# Mutating a minibinder against a Phytophthora parasitica RxLR effector

Target, the RxLR effector protein: MARADAFNKKAELLAKHQTWIAKGMSVDDAFNAYKLQNKGRAIFGSDDVVDWAKFVKIEAGKENVGVKVLESLQKQYSDVVLARMIQSATTSSNPRVSKLATKVQTAQFTKWKNNLVGLKDVKKNLKAQVDAEAWSTVNRDLVKAYEIFRAS

Starting minibinder, 69 residues: VSFLLLSESERLEFVRRKFLRFARERLRASGQAGDASEEELEARKVDDDDDDDDTVEVQYAIRRIFRRQ

Predicted structure:
Amino acid sequence: MARADAFNKKAELLAKHQTWIAKGMSVDDAFNAYKLQNKGRAIFGSDDVVDWAKFVKIEAGKENVGVKVLESLQKQYSDVVLARMIQSATTSSNPRVSKLATKVQTAQFTKWKNNLVGLKDVKKNLKAQVDAEAWSTVNRDLVKAYEIFRAS
Amino acid sequence: VSFLLLSESERLEFVRRKFLRFARERLRASGQAGDASEEELEARKVDDDDDDDDTVEVQYAIRRIFRRQ
């Protein structure tokens, strides 16, 4: 049954992650084990990133998931490219993906605010992108999301 | 005793047994019959939230039993 499969998957995942903890694996070791370095811009399109984030929660604590996931992803993507990927993922039809993306976005916006990154800086960095029509929708939503975050 | 001394199948079975134990305990606490079969317990709705009490309890049990993994 689908529910019995979900139970077994939950148990298998936790056993795997606890094995990795016992082996001393880092957040980045788990990233590589999930082969997330091979996903390109599609990284938020699969459940593997969610499963990896569950390992990050065990290793670093639930309050640190956004920061630790962000730190690992920043090794793979420029800050602005990552911000666009995250913004698109916040509207994912997969609620596990959109929830994770929101946590990572909050971490990125917090770093921007603490580093005095203004709306003009974000807009300037986004103007370097090519695909203007689809790109400007994501860009507008990203800028609006950061504006709301800064006012909070 | 290290968690790594168990085989992969033994580690999975340890985790499965802990989840089944906590599922049975929740049924007893709610006033339902606590002698449901393992198949019945496995078929119940699975909470996929990392914050659920059973997942936290299983993590804690592993840390307590197998210290300094």

The site was helical, with the target's Phe7, Ala11, Leu14 and Gln18 bordered by lysines and arginines. The binder met it with three helices, its N-terminal loop and an aspartate-rich loop.

Every structure and outcome here reflects a computational prediction, not an experiment. Each mutant was made from, and compared with, the best design so far, called the baseline.

## 1. R16E + D51E + V58I

Binder Arg16 grazed target Phe7, Asn8 and Ala11, Asp51 formed salt bridges with target Lys57 and Lys62, and Val58 rested on target Leu14. The mutant was expected to be a much weaker binder. It could not be placed reliably, so contacts offered no explanation.

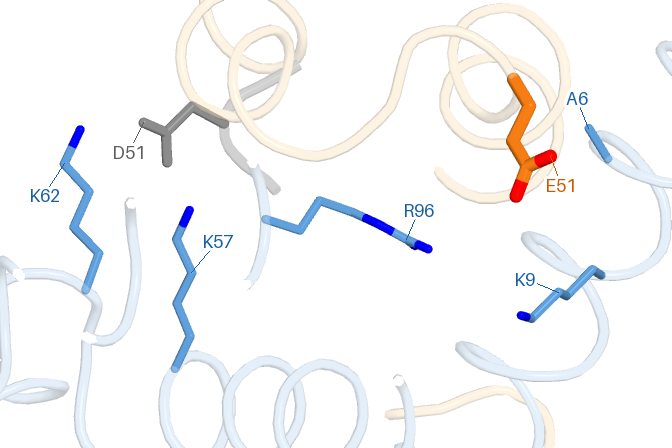
D51E overlaid on the baseline pose near target Lys57, Lys62 and Arg96, with the old side chain gray, the new one orange and target residues blue. Only one of the repeated predictions is pictured each time, with dashes for its possible hydrogen bonds; the text follows the consensus of the predictions, so the two can differ.

## 2. F3V + D47L

Binder Phe3 lay against target Gln18 and Thr19, while Asp47 shared a backbone hydrogen bond with target Lys10. Much weaker binding was expected, and no trustworthy pose emerged. Valine may have been too small to replace the ring, though D47L could also have been responsible.

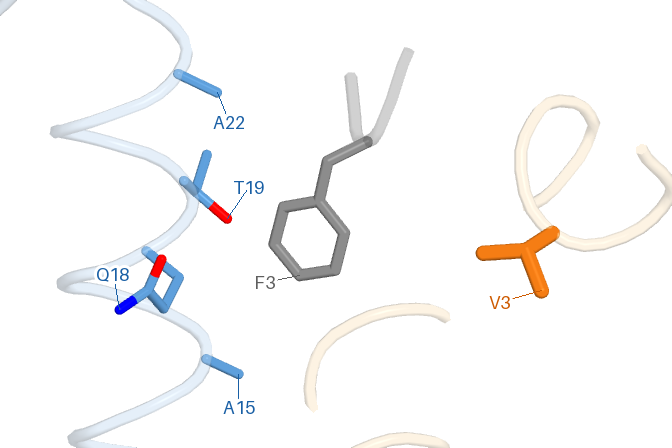
F3V overlaid on the baseline pose, beside target Gln18 and Thr19.

## 3. K18Q + A36P + Q59Y + R63E

Binder Lys18 and Ala36 had no lasting contacts, Gln59 leaned on target Ile58, and Arg63 brushed that same residue. This combination was expected to be a stronger binder and became the baseline.

Binder Tyr59 spanned target Gln18, Ile21 and Ile58, and Glu63 hydrogen-bonded to target Gln18. The other new residues stayed out of contact. The ring's wider coverage plausibly helped, as might removing positive charge near a basic surface.

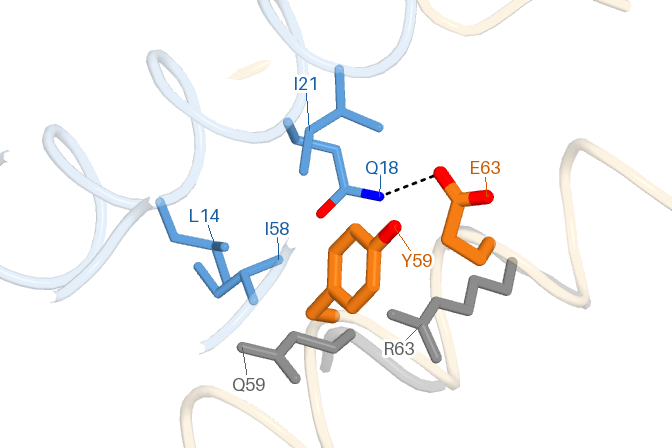
Q59Y + R63E with target Leu14, Gln18, Ile21 and Ile58.

## 4. F19S + A43F + D53F

Binder Phe19 sat among target Phe7, Lys10, Ala11 and Leu14, Ala43 just reached target Arg3, and Asp53 paired with target Lys57. The result was expected to be a far weaker binder.

Binder Ser19 retained only target Phe7, Phe43 met target Ala4, and Phe53 found no steady partner. Losing both nonpolar packing and Asp53's salt bridge probably hurt.

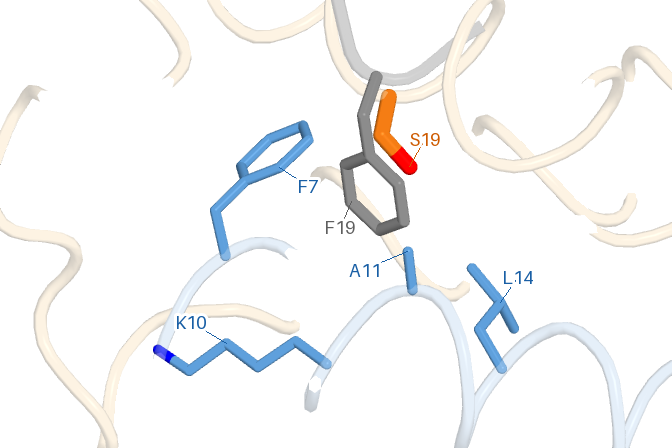
F19S among target Phe7, Lys10, Ala11 and Leu14.

## 5. R11A + L20K

Binder Arg11 skimmed target Ala15 and Thr19, and Leu20 pressed against target Phe7. A much weaker binder was expected, with no dependable placement. Putting a charge beside the target's aromatic ring was one possible cause.

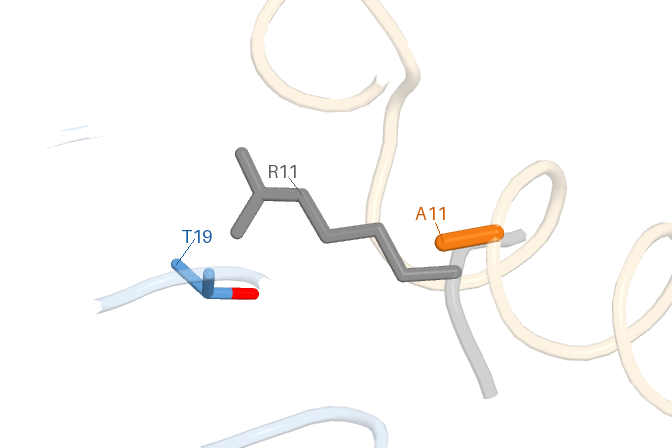
R11A overlaid on the baseline pose, near target Thr19.

## 6. Y59F + I62V

Binder Tyr59 covered target Gln18, Ile21 and Ile58, and Ile62 also touched target Gln18. Expected binding was about the same, so the baseline stayed.

Both replacements preserved that packing, and binder Phe59 showed a backbone hydrogen bond with target Gln18. Apparently the tyrosine hydroxyl and isoleucine's extra carbon were dispensable.

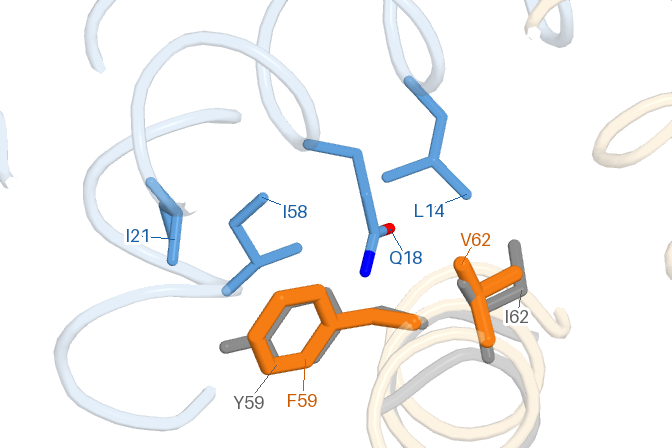
Y59F + I62V with target Leu14, Gln18, Ile21 and Ile58.

## 7. R16T + R44D + D51W + I62N

Binder Arg16 touched target Phe7 and Ala11 and hydrogen-bonded to target Asn8, while Arg44 grazed target Arg3. Binder Asp51 engaged target Lys62 and Lys103, and Ile62 met target Gln18. This mutant was expected to bind far more weakly. Without a reliable pose, no particular mutation could be blamed.

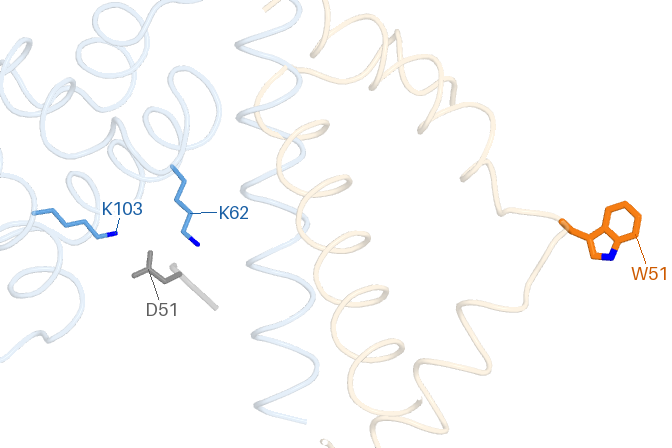
D51W overlaid on the baseline pose, near target Lys62 and Lys103.

## 8. F19Y + E42M

Binder Phe19 nestled against target Phe7, Lys10, Ala11 and Leu14, with Glu42 in helix 2 also on target Phe7. The pair was expected to give a stronger binder and was carried forward.

Binder Tyr19 kept the same neighbors, Met42 added target Ala4, and Asp50 gained salt bridges to target Lys54 and Arg96. Methionine likely suited this nonpolar patch better than glutamate, although neither mutation was tested alone.

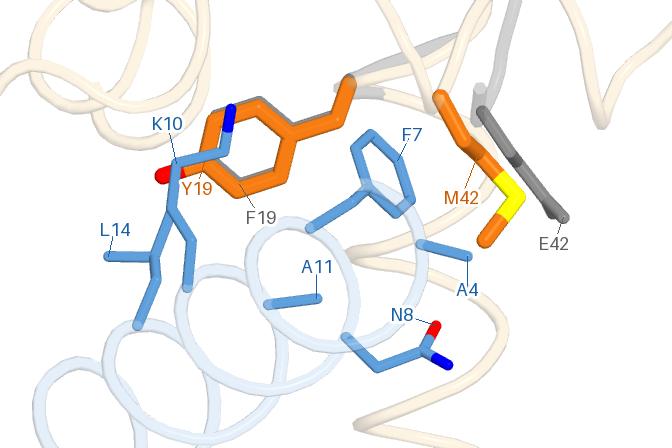
F19Y + E42M with target Ala4, Phe7, Lys10, Ala11 and Leu14.

## 9. A43I + D49E + D53E

Binder Ala43 had a backbone hydrogen bond with target Arg3. In the binder's acidic loop, Asp49 paired with target Lys99, and Asp53 with target Lys54 while touching target Lys10. The expectation was a much weaker binder.

Binder Ile43 leaned on target Arg3, but neither glutamate formed a salt bridge, and Asp50 lost target Lys54. Since charge was conserved, side-chain length may have mattered.

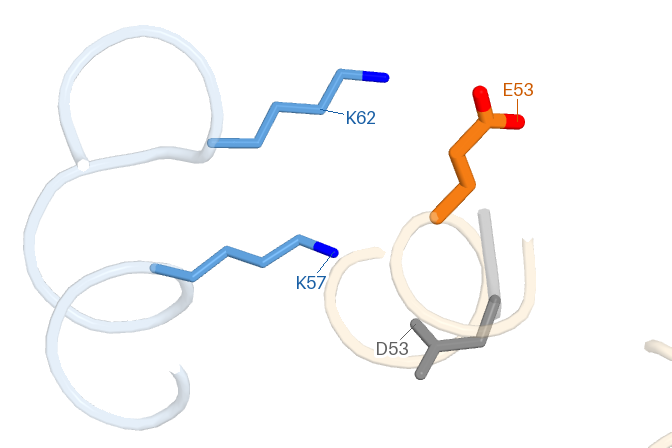
D53E near target Lys57 and Lys62, with the old binder overlaid on the new pose.

## 10. Y19F + R44Y + Y60A

Binder Tyr19 occupied the patch around target Phe7 and Leu14, while Arg44 and Tyr60 only brushed target Arg3 and Ile58, respectively. The mutant was expected to bind about equally well and was not kept.

Binder Phe19 covered the same patch, Tyr44 grazed target Lys10, and Ala60 made no lasting contact. Either ring seemed adequate at position 19.

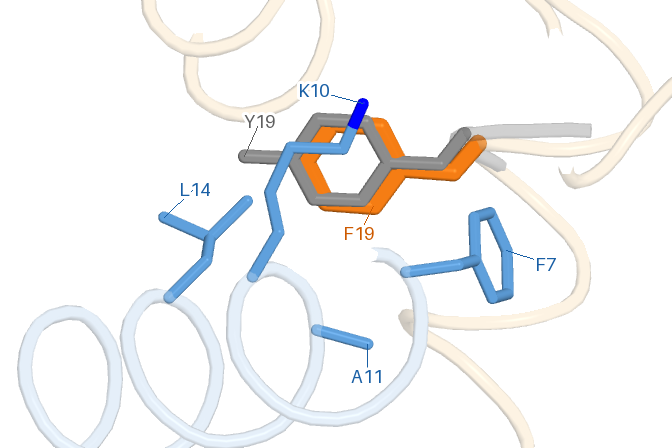
Y19F among target Phe7, Lys10, Ala11 and Leu14.

## 11. L4I + D50S

Binder Leu4 lay across target Thr19, Ala22 and Lys23. Binder Asp50 had salt bridges to target Lys54 and Arg96 and a backbone hydrogen bond with target Lys57. A weaker binder was expected.

Binder Ile4 held only target Thr19, and Ser50 disengaged. Both losses probably contributed, perhaps cushioned by binder Asp48 pairing with target Arg96.

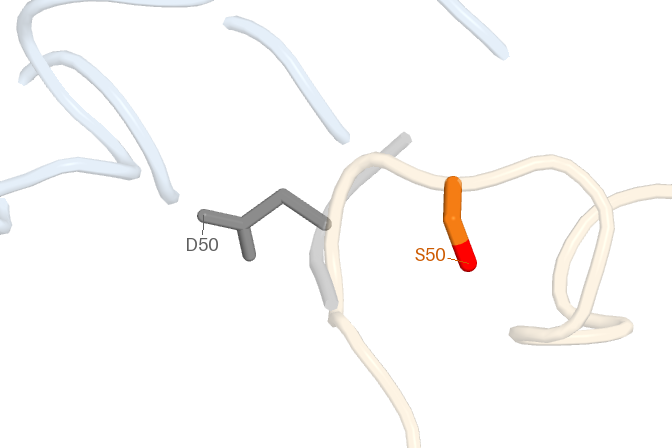
D50S with the old binder overlaid on the new pose and no target residue near enough to draw.

## 12. L4R + L20K + D50P + E63L

Binder Leu4 and Asp50 had the contacts just described, Leu20 rested on target Phe7, and Glu63 scarcely reached target Gln18. This set was expected to make a far weaker binder.

Binder Arg4 lost target Lys23, Lys20 still met target Phe7, and Leu63 had no steady partner. Binder Pro50 kept only the backbone bond with target Lys57, so the missing salt bridges were a plausible contributor.

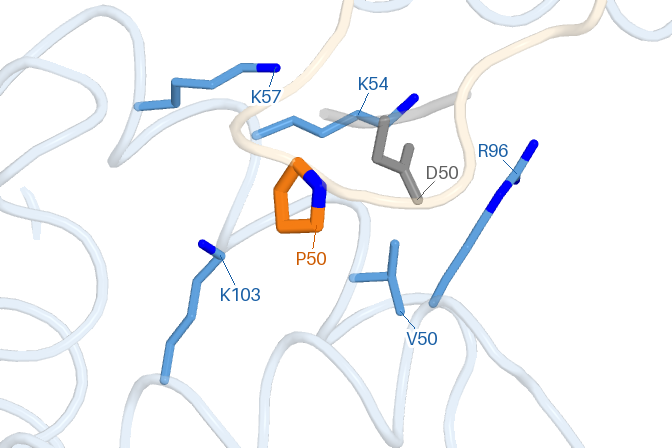
D50P with target Val50, Lys54, Lys57, Arg96 and Lys103.

## 13. L12N + R16Y + A43W

Binder Leu12 touched target Ala11 and Glu12, Arg16 hydrogen-bonded to target Asn8, and Ala43 had its backbone bond with target Arg3. Binding was expected to be weaker.

Binder Asn12 lost target Ala11. Binder Tyr16 lay against target Phe7 and Asn8, and Trp43 against target Arg3, without the hydrogen bonds. The added bulk apparently did not repay those losses.

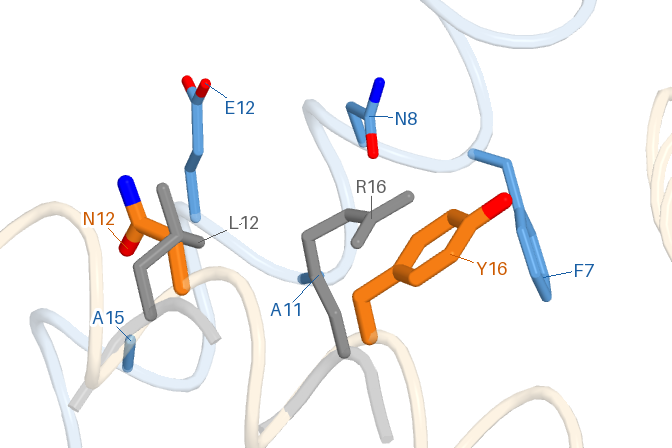
L12N + R16Y with target Phe7, Asn8, Ala11 and Glu12.

## 14. F3A + V15I + D50N + I62A

Binder Phe3 touched target Gln18 and Thr19, Ile62 met target Gln18, and Val15 sat on target Ala11, Leu14 and Ala15. Binder Asp50 bridged target Lys54 and Arg96. Here a much weaker binder was expected.

Binder Ile15 kept valine's neighbors, but Ala3 disengaged, Ala62 only grazed target Gln18, and Asn50 merely skimmed target Lys99. Binder Leu4 also lost its packing, suggesting that Phe3 had helped seat the N-terminal loop.

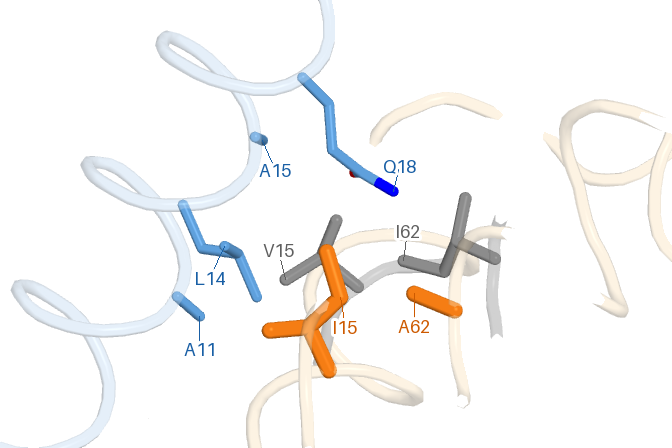
V15I + I62A with target Ala11, Leu14, Ala15 and Gln18.

## 15. V1M + K45I + D48N

Binder Val1 had no steady contact, Lys45 brushed target Arg3, and Asp48 lightly touched target Arg3, Ala6 and Lys10. The mutant was expected to be a stronger binder and replaced the baseline.

Binder Ile45 settled against target Phe7 and Lys10, while Met1 and Asn48 lacked lasting contacts. Nearby, binder Val46 gained target Phe7, and Asp47 paired with target Arg3. Exchanging a positive charge for nonpolar packing was the likeliest explanation, though K45I was not isolated.

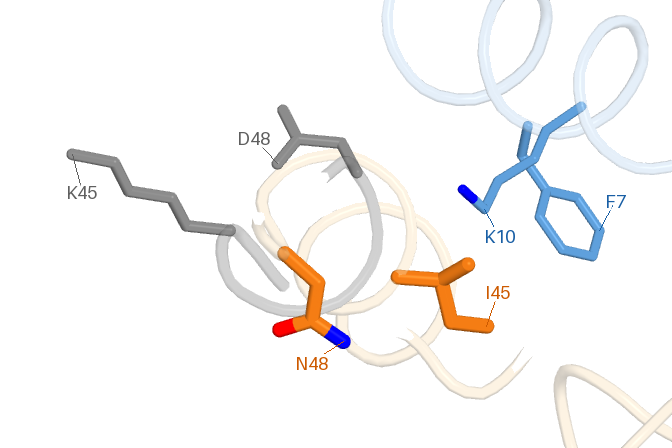
K45I + D48N near target Phe7 and Lys10, with the old binder overlaid on the new pose.

## 16. F3M + Y19Q + V58L

Binder Phe3 covered target Gln18 and Thr19, Tyr19 contacted target Phe7, Lys10, Ala11 and Leu14, and Val58 met target Leu14. Far weaker binding was expected.

Binder Met3 kept only target Gln18, and Gln19 only target Phe7 and Ala11, while Leu58 stayed on target Leu14. The flexible chains probably could not replace the broad rings.

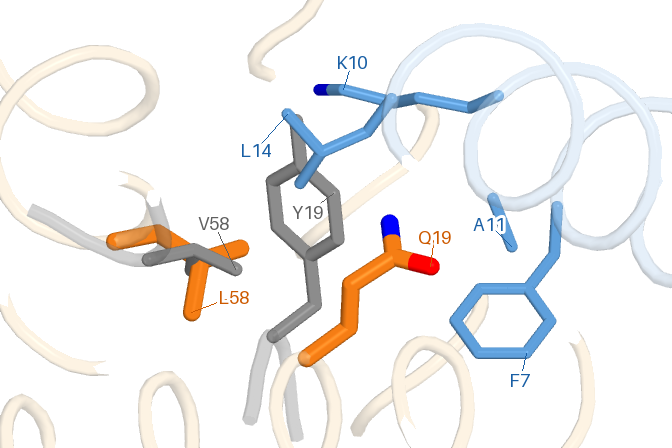
Y19Q + V58L with target Phe7, Lys10, Ala11 and Leu14.

## The final design and what the target wants

Mutant 15 was best overall and was expected to be a much stronger binder than the start. It carried V1M + K18Q + F19Y + A36P + E42M + K45I + D48N + Q59Y + R63E.

Final sequence: MSFLLLSESERLEFVRRQYLRFARERLRASGQAGDPSEEELMARIVDNDDDDDDTVEVYYAIERIFRRQ

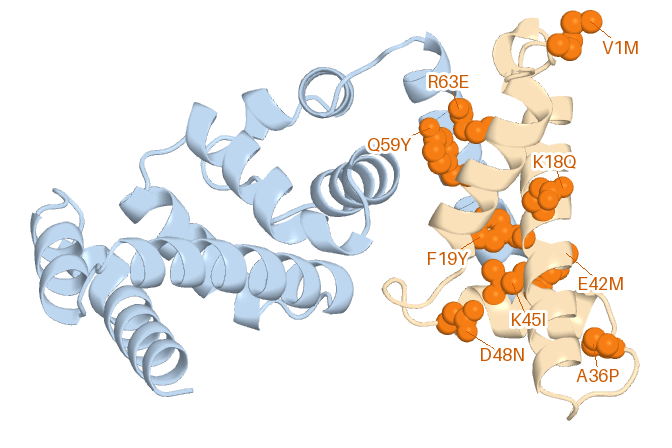
The final complex, with the target pale blue, the binder pale orange and side chains differing from the start as orange spheres.

Mutations always came in groups, so preferences at single positions remain inferences. The predictions favored nonpolar coverage of target Phe7, Ala11 and Leu14, with phenylalanine or tyrosine at binder position 19, supported by the binder's Leu12, Val15, Leu20, Met42, Ile45 and Val58. Around target Gln18 and Thr19, they favored binder Phe3 and Leu4, an aromatic ring at 59, and isoleucine or valine at 62.

For polar contacts, they favored binder Arg16 beside target Asn8, and aspartates at binder positions 49, 50, 51 and 53 facing the target's lysines and Arg96. They argued against replacing those aspartates, even with glutamate, and against removing the binder's rings at 3 or 19, adding bulk at 43, or placing lysine at 20.